Student: How does a binder grip a site where greasy leucine and valine side chains lie among acidic ones? It has to cover the hydrocarbon without stranding the charges.

Tutor: That is the problem posed by these strands and loops of butyrate kinase from Dyella psychrodurans. All the structures and binding effects we discuss are computed predictions, not measurements.

Student: The target sequence is: MISIVLLINPGSSKIEKLEEAPELLERDGIVFSLRGGPRTPQPTGDRVWDPVAVYAPDELTEEEFQQLFEASRGRVQELNLKY

The starting binder, a nanobody, is: QVQLVESGGGLVQAGGSLRLSCAASGNLGDHALMGWYRQTPGSQRELVATIDAENGVFAGNTNYVDSVKGRFTISGDNAKNTVYLQMSSLKPEDTAVYYCNLLRAYRGSPKRDYYWGQGTQVTVSS

Co-folded model of the target and the binder:
Amino acid sequence: MISIVLLINPGSSKIEKLEEAPELLERDGIVFSLRGGPRTPQPTGDRVWDPVAVYAPDELTEEEFQQLFEASRGRVQELNLKY
Amino acid sequence: QVQLVESGGGLVQAGGSLRLSCAASGNLGDHALMGWYRQTPGSQRELVATIDAENGVFAGNTNYVDSVKGRFTISGDNAKNTVYLQMSSLKPEDTAVYYCNLLRAYRGSPKRDYYWGQGTQVTVSS
């Protein structure tokens, strides 16, 4: 299973579990593209993590994605894990 | 170039079933998202269902708008390069023109190609 992290906007994100990380997927009318991963984080304490794949709206430029990623760190712990 | 041809629409009584087909005339490419949208007069096109494909093979990651969950099923046939929408428990509210869509993405490129079919009418009588 892979943790699919959907970054929607600075105040909104979702996490879903899939067996594969497709390049493109659609949720709630938004087309998302794969921006990072899947990569398995290092354990934190007793917790072992599934691989993490990060998605954002396909329309975003790389610069817009980086801004969204940084804005989302405070709410989405998966963005702060070590790999 | 890819052409998308929808078929399978028609008139059906409420509670009935239809299967829509969307045949693609070309290669799905490295990464694809195919889907069905529908439109009623005076409204914007609404997403109905999507399915992904990788390296020309439908991968089975599907999604649906809430109003059709449990009633509609999207699937792909790799041999025929065709996407289906199986519609069951049809309601008058499902009456619309249904359009097939293909979004192709390319490995290592930001390029995107978008294709639409001509549409097929589905009419559900009460």

Tutor: We number each chain sequentially, without an antibody numbering scheme. Every mutation is in the binder.

Student: The first trial is Ala105→Ser. This CDR3 alanine rests against the target's Leu24. What happens?

Tutor: Predicted affinity falls sharply, and the variant has no reliable binding pose. Serine is only a little larger, but its hydroxyl needs a hydrogen-bond partner, which a leucine side chain cannot supply. That mismatch may be the cost.

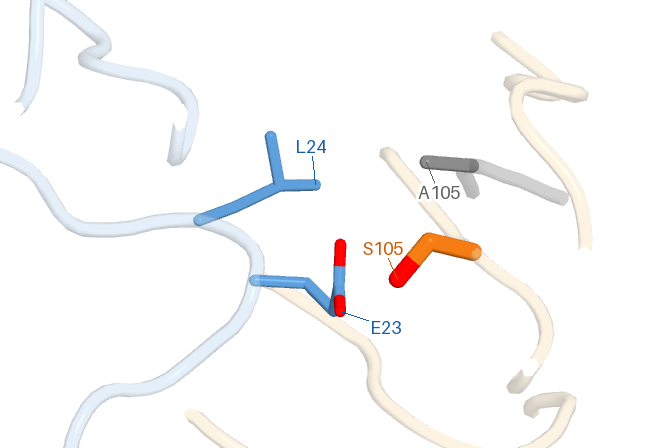
Ala105→Ser near Glu23 and Leu24, with the old side chain gray, the new one orange and target residues blue. Only one of the repeated predictions is pictured each time, with dashes for its possible hydrogen bonds; the discussion ignores those that don't recur across predictions.

Student: What about Arg112→Asp? The arginine, also in CDR3, lies against the target's Asp58 and forms a salt bridge with it.

Tutor: There is a large drop in predicted affinity, with no dependable placement of the binder. Reversing the charge probably turns an attraction to Asp58 into a repulsion.

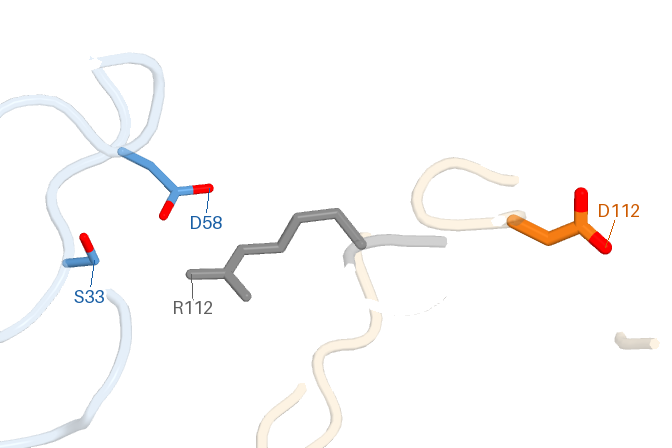
Arg112→Asp overlaid on the earlier pose, with the target's Ser33 and Asp58.

Student: Leu33 in CDR1 contacts the target's Leu24, Leu25 and Val31. How does Leu33→Ile fare?

Tutor: Predicted affinity falls steeply, and the pose becomes uncertain. Isoleucine is just as large and as greasy, but it branches closer to the backbone. This patch appears to select for shape as well as hydrophobicity.

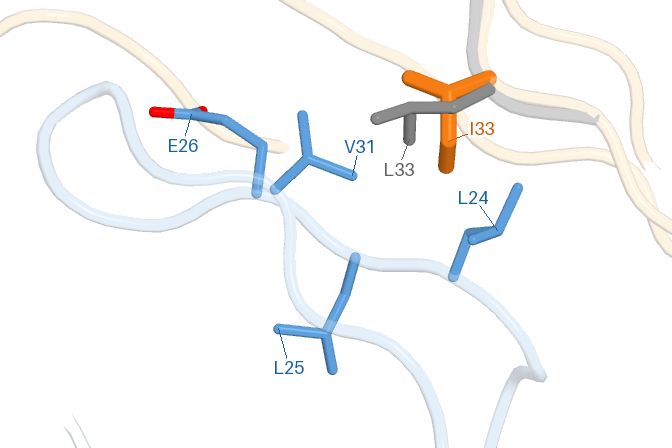
Leu33→Ile overlaid on the earlier pose, with the target's Leu24, Leu25, Glu26 and Val31.

Student: Next is Thr50→Tyr, in CDR2. The threonine sits against the target's Glu26 and hydrogen-bonds to it.

Tutor: The computed affinity is much lower, and no convincing complex emerges. Tyrosine keeps a hydroxyl, but at the far end of a ring, where it would likely overshoot the glutamate and crowd its neighbours.

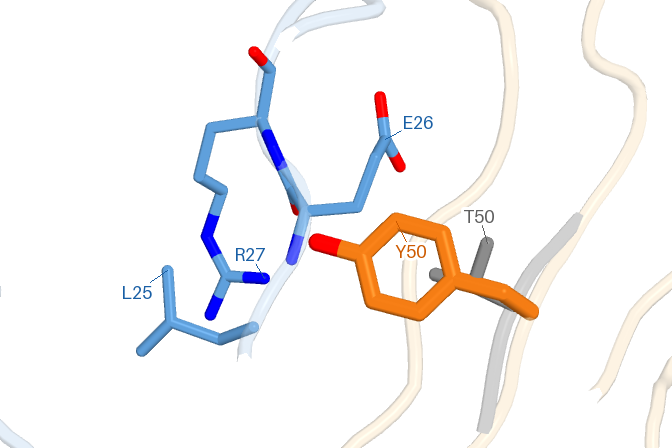
Thr50→Tyr overlaid on the earlier pose, with the target's Leu25, Glu26 and Arg27.

Student: And Asp52→Met? This CDR2 aspartate only grazes the target's Pro22 and Leu24.

Tutor: Predicted affinity falls, though less steeply than in the earlier trials. The pose is too uncertain to read contacts from. A nonpolar residue seems reasonable beside proline and leucine, so perhaps methionine's long, flexible chain is the difficulty.

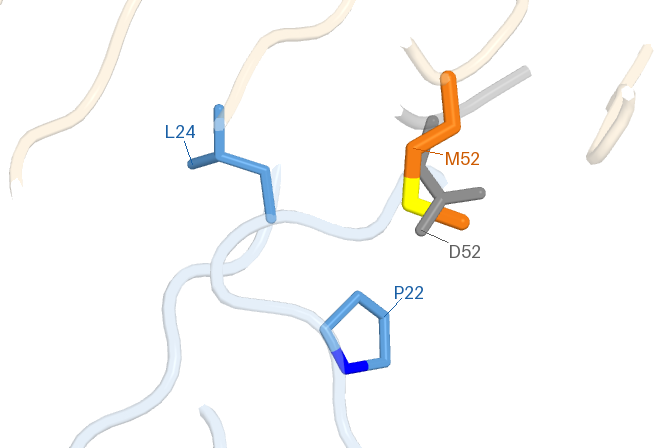
Asp52→Met beside the target's Pro22 and Leu24.

Student: What does Asp52→Leu do in place of that same light contact?

Tutor: It leaves predicted affinity about level. The leucine settles against the target's Pro22, but the binder's Leu33 loses contact with the target's Leu25, and the binder's Glu54 loses its hydrogen bond to the backbone of the target's Glu23. The binder's Asp66 also comes near the target's like-charged Asp28. Gains and losses may cancel, and the starting sequence remains the best design so far.

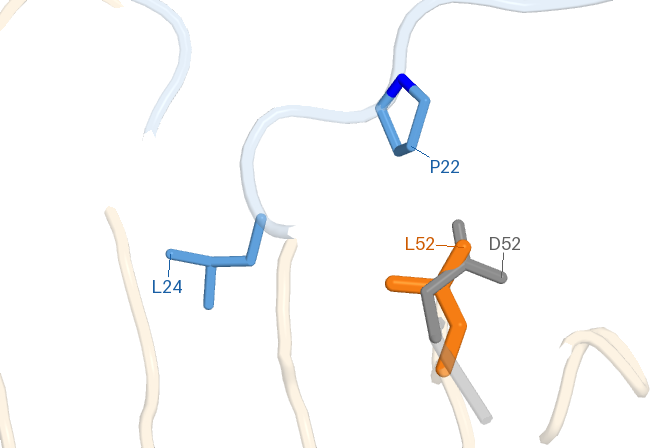
Asp52→Leu beside the target's Pro22 and Leu24.

Student: Take that CDR2 glutamate, which hydrogen-bonds to the backbone of the target's Glu23. What follows from Glu54→Asp?

Tutor: A large fall in predicted affinity, with no trustworthy pose. The charge is unchanged, but aspartate is one carbon shorter and may no longer reach that backbone.

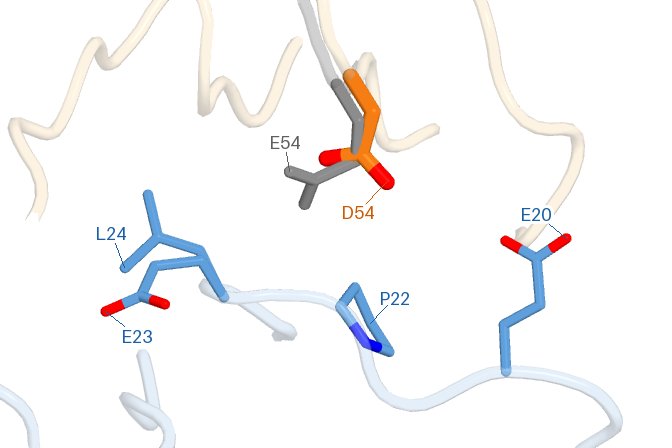
Glu54→Asp with the target's Glu20, Pro22, Glu23 and Leu24.

Student: Then Arg112→Tyr, replacing the salt bridge partner of the target's Asp58 with an aromatic residue.

Tutor: Predicted affinity falls heavily, and the binder's position is left in doubt. Tyrosine brings no repelling charge, yet it fares badly, as aspartate does. That suggests the arginine's positive charge and reach matter in themselves.

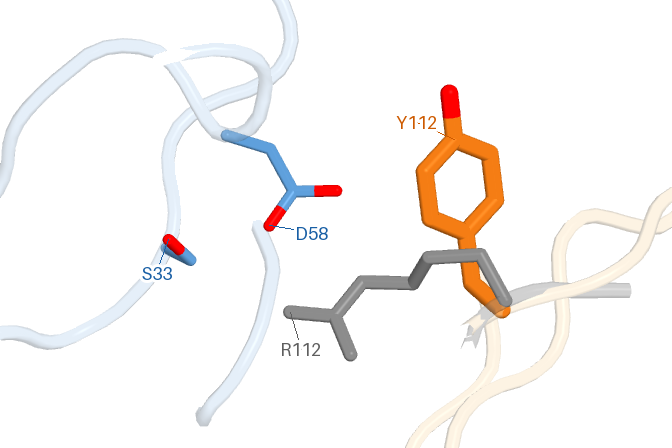
Arg112→Tyr overlaid on the earlier pose, with the target's Ser33 and Asp58.

Student: How about Leu33→Val, at the contact with the target's Leu24, Leu25 and Val31?

Tutor: Here the modelled affinity drops a long way, without a settled pose. Valine branches early, like isoleucine, and is smaller too. Both results point to leucine's more distant fork being what fits this patch.

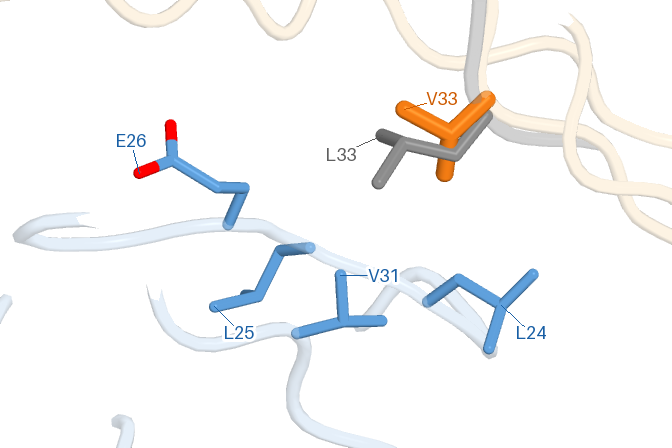
Leu33→Val overlaid on the earlier pose, with the target's Leu24, Leu25, Glu26 and Val31.

Student: Glu54→Tyr puts a ring and a hydroxyl where the glutamate bonds to the backbone of the target's Glu23. What is the result?

Tutor: Predicted affinity falls far below that of the best design so far, and the binding arrangement is unclear. Tyrosine can form hydrogen bonds, but its rigid ring probably cannot reproduce the glutamate's geometry.

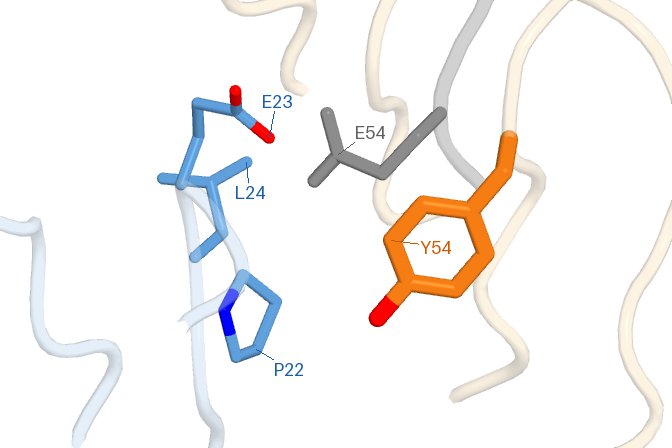
Glu54→Tyr with the target's Pro22, Glu23 and Leu24.

Student: Leu103 in CDR3 leans on the target's Leu24. What about Leu103→Phe?

Tutor: The loss of predicted affinity is large, and no credible pose appears. Phenylalanine is still hydrophobic, so its broad, flat ring may simply not fit the space that leucine occupies.

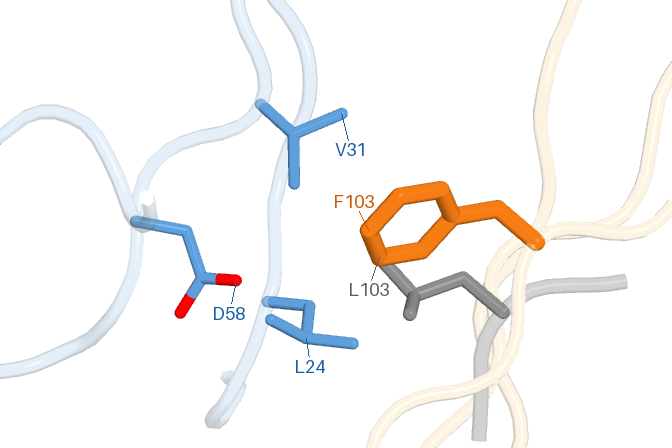
Leu103→Phe with the target's Leu24, Val31 and Asp58.

Student: Now Ala32→Leu, in CDR1. The alanine makes only a glancing contact with the target's Leu24.

Tutor: Predicted affinity rises sharply, making this the best design so far, and later trials build on it. The leucine itself still only brushes the target's Leu24, while the binder's Glu54 gains a contact with the target's Pro22. These contacts hardly explain so large a gain. The bigger side chain might steady the binder's loops, but that is conjecture.

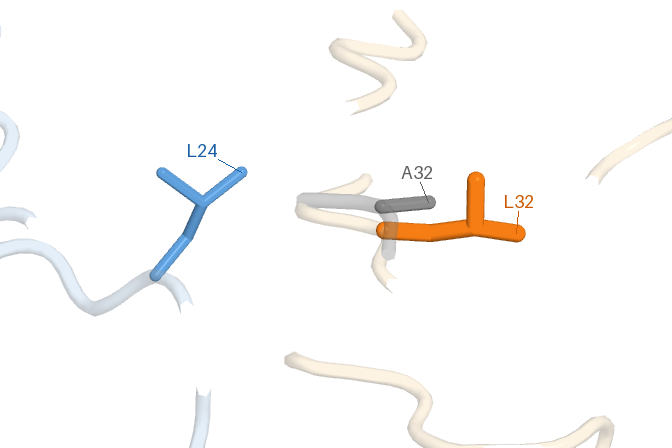
Ala32→Leu beside the target's Leu24.

Student: With Leu32 in place, the binder's Asp52 rests against the target's Pro22. How does Asp52→Met do in this setting?

Tutor: Against the new best design so far, predicted affinity falls sharply. Methionine gives up the Pro22 contact and only skims the target's Leu24, and the binder's Leu33 loses the target's Leu25. Leucine at position 52 costs that Leu25 contact too, so longer side chains here may disturb the neighbouring fit.

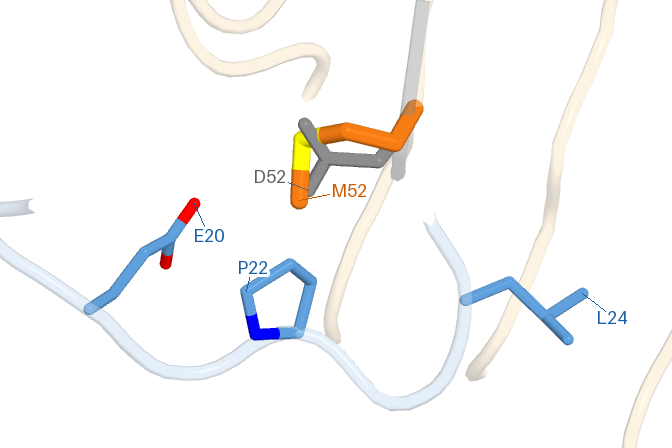
Asp52→Met with the target's Glu20, Pro22 and Leu24.

Student: The binder's Glu54 now touches the target's Pro22 as well as bonding to the Glu23 backbone. What does Glu54→Lys give?

Tutor: Much weaker predicted affinity, and an unreliable pose. A positive charge might look suited to an acidic target, but the existing bond is to backbone. Together with aspartate and tyrosine, lysine suggests that this spot needs glutamate's particular combination of length and carboxylate.

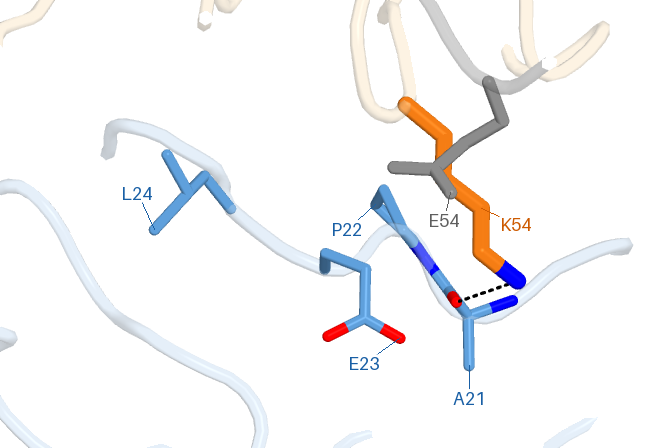
Glu54→Lys with the target's Ala21, Pro22, Glu23 and Leu24.

Student: And Leu103→Gln, where the leucine meets the target's Leu24?

Tutor: Predicted affinity falls steeply, with no well-defined complex. Glutamine is of similar size but sets a polar amide against hydrocarbon. Taken with phenylalanine, this implies that the position needs both nonpolar character and a suitable shape.

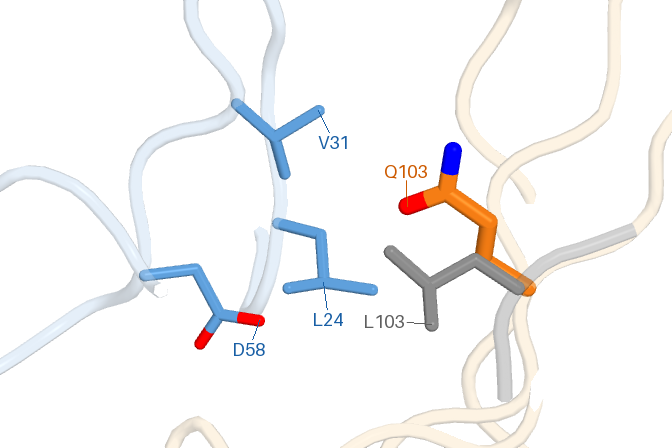
Leu103→Gln overlaid on the earlier pose, with the target's Leu24, Val31 and Asp58.

Student: Thr50→Arg puts a positive charge where the threonine touches and hydrogen-bonds to the target's Glu26. How does it compare?

Tutor: It brings a large fall in predicted affinity, and the binder cannot be placed with confidence. A salt bridge is conceivable, but arginine, like tyrosine, is far bigger than threonine. There is probably too little room for either.

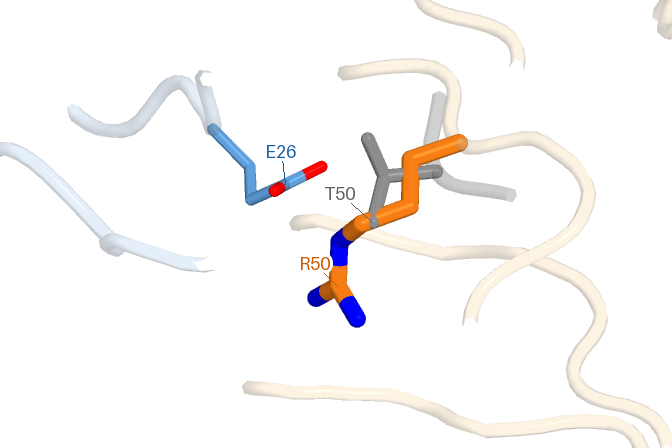
Thr50→Arg beside the target's Glu26.

Student: What about Asp52→Val, again replacing the aspartate that rests on the target's Pro22?

Tutor: Predicted affinity rises clearly, and the mutation is kept. Valine holds on to Pro22 and also contacts the target's Leu25. Elsewhere, the binder's Leu33 picks up the target's Glu26, and the binder's Arg107 meets the target's Glu23. A compact nonpolar residue seems to fill this space without the disturbance seen with leucine or methionine, although leucine is only tried without Leu32.

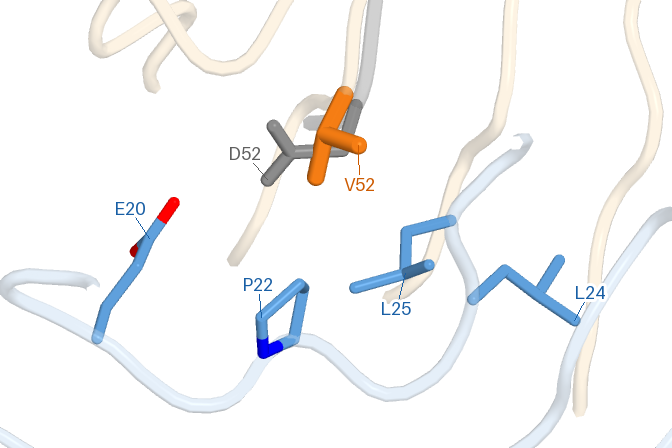
Asp52→Val with the target's Glu20, Pro22, Leu24 and Leu25.

Student: Which design is best overall?

Tutor: The one carrying Ala32→Leu + Asp52→Val. Its predicted affinity is far above that of the start, and its interface is modelled with confidence. Its sequence is: QVQLVESGGGLVQAGGSLRLSCAASGNLGDHLLMGWYRQTPGSQRELVATIVAENGVFAGNTNYVDSVKGRFTISGDNAKNTVYLQMSSLKPEDTAVYYCNLLRAYRGSPKRDYYWGQGTQVTVSS

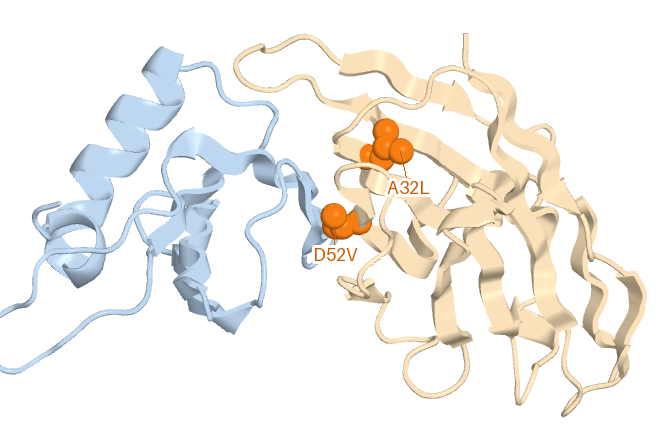
The whole final complex, with the target pale blue, the binder pale orange and the side chains that differ from the start as orange spheres.

Student: So what does this target want from a binder?

Tutor: The predictions favor closely fitted nonpolar side chains around the target's Pro22, Leu24, Leu25 and Val31: the binder's Leu33, Leu103, Ala105 and a compact Val52. They also favor leucine at binder position 32, though it hardly touches the target.

Around that core, they favor polar partners of suitable reach: Thr50 for the target's Glu26, Glu54 for the backbone of its Glu23, and Arg112 for its Asp58. The binder's framework contributes too, with Leu47 and Asn63 on the target's Glu26 and Asn61 and Asn63 on its Arg27, while the binder's His31 and Arg107 meet the target's Glu23. No trial mutates those residues, so their importance is untested.

The predictions disfavor polar groups at binder positions 103 and 105, a ring at 103, early branching at 33, bulk at 50, methionine at 52, and giving up either Glu54 or the positive charge at 112. At this site, matching charge or greasiness appears to help only when the side chain's length and shape fit as well.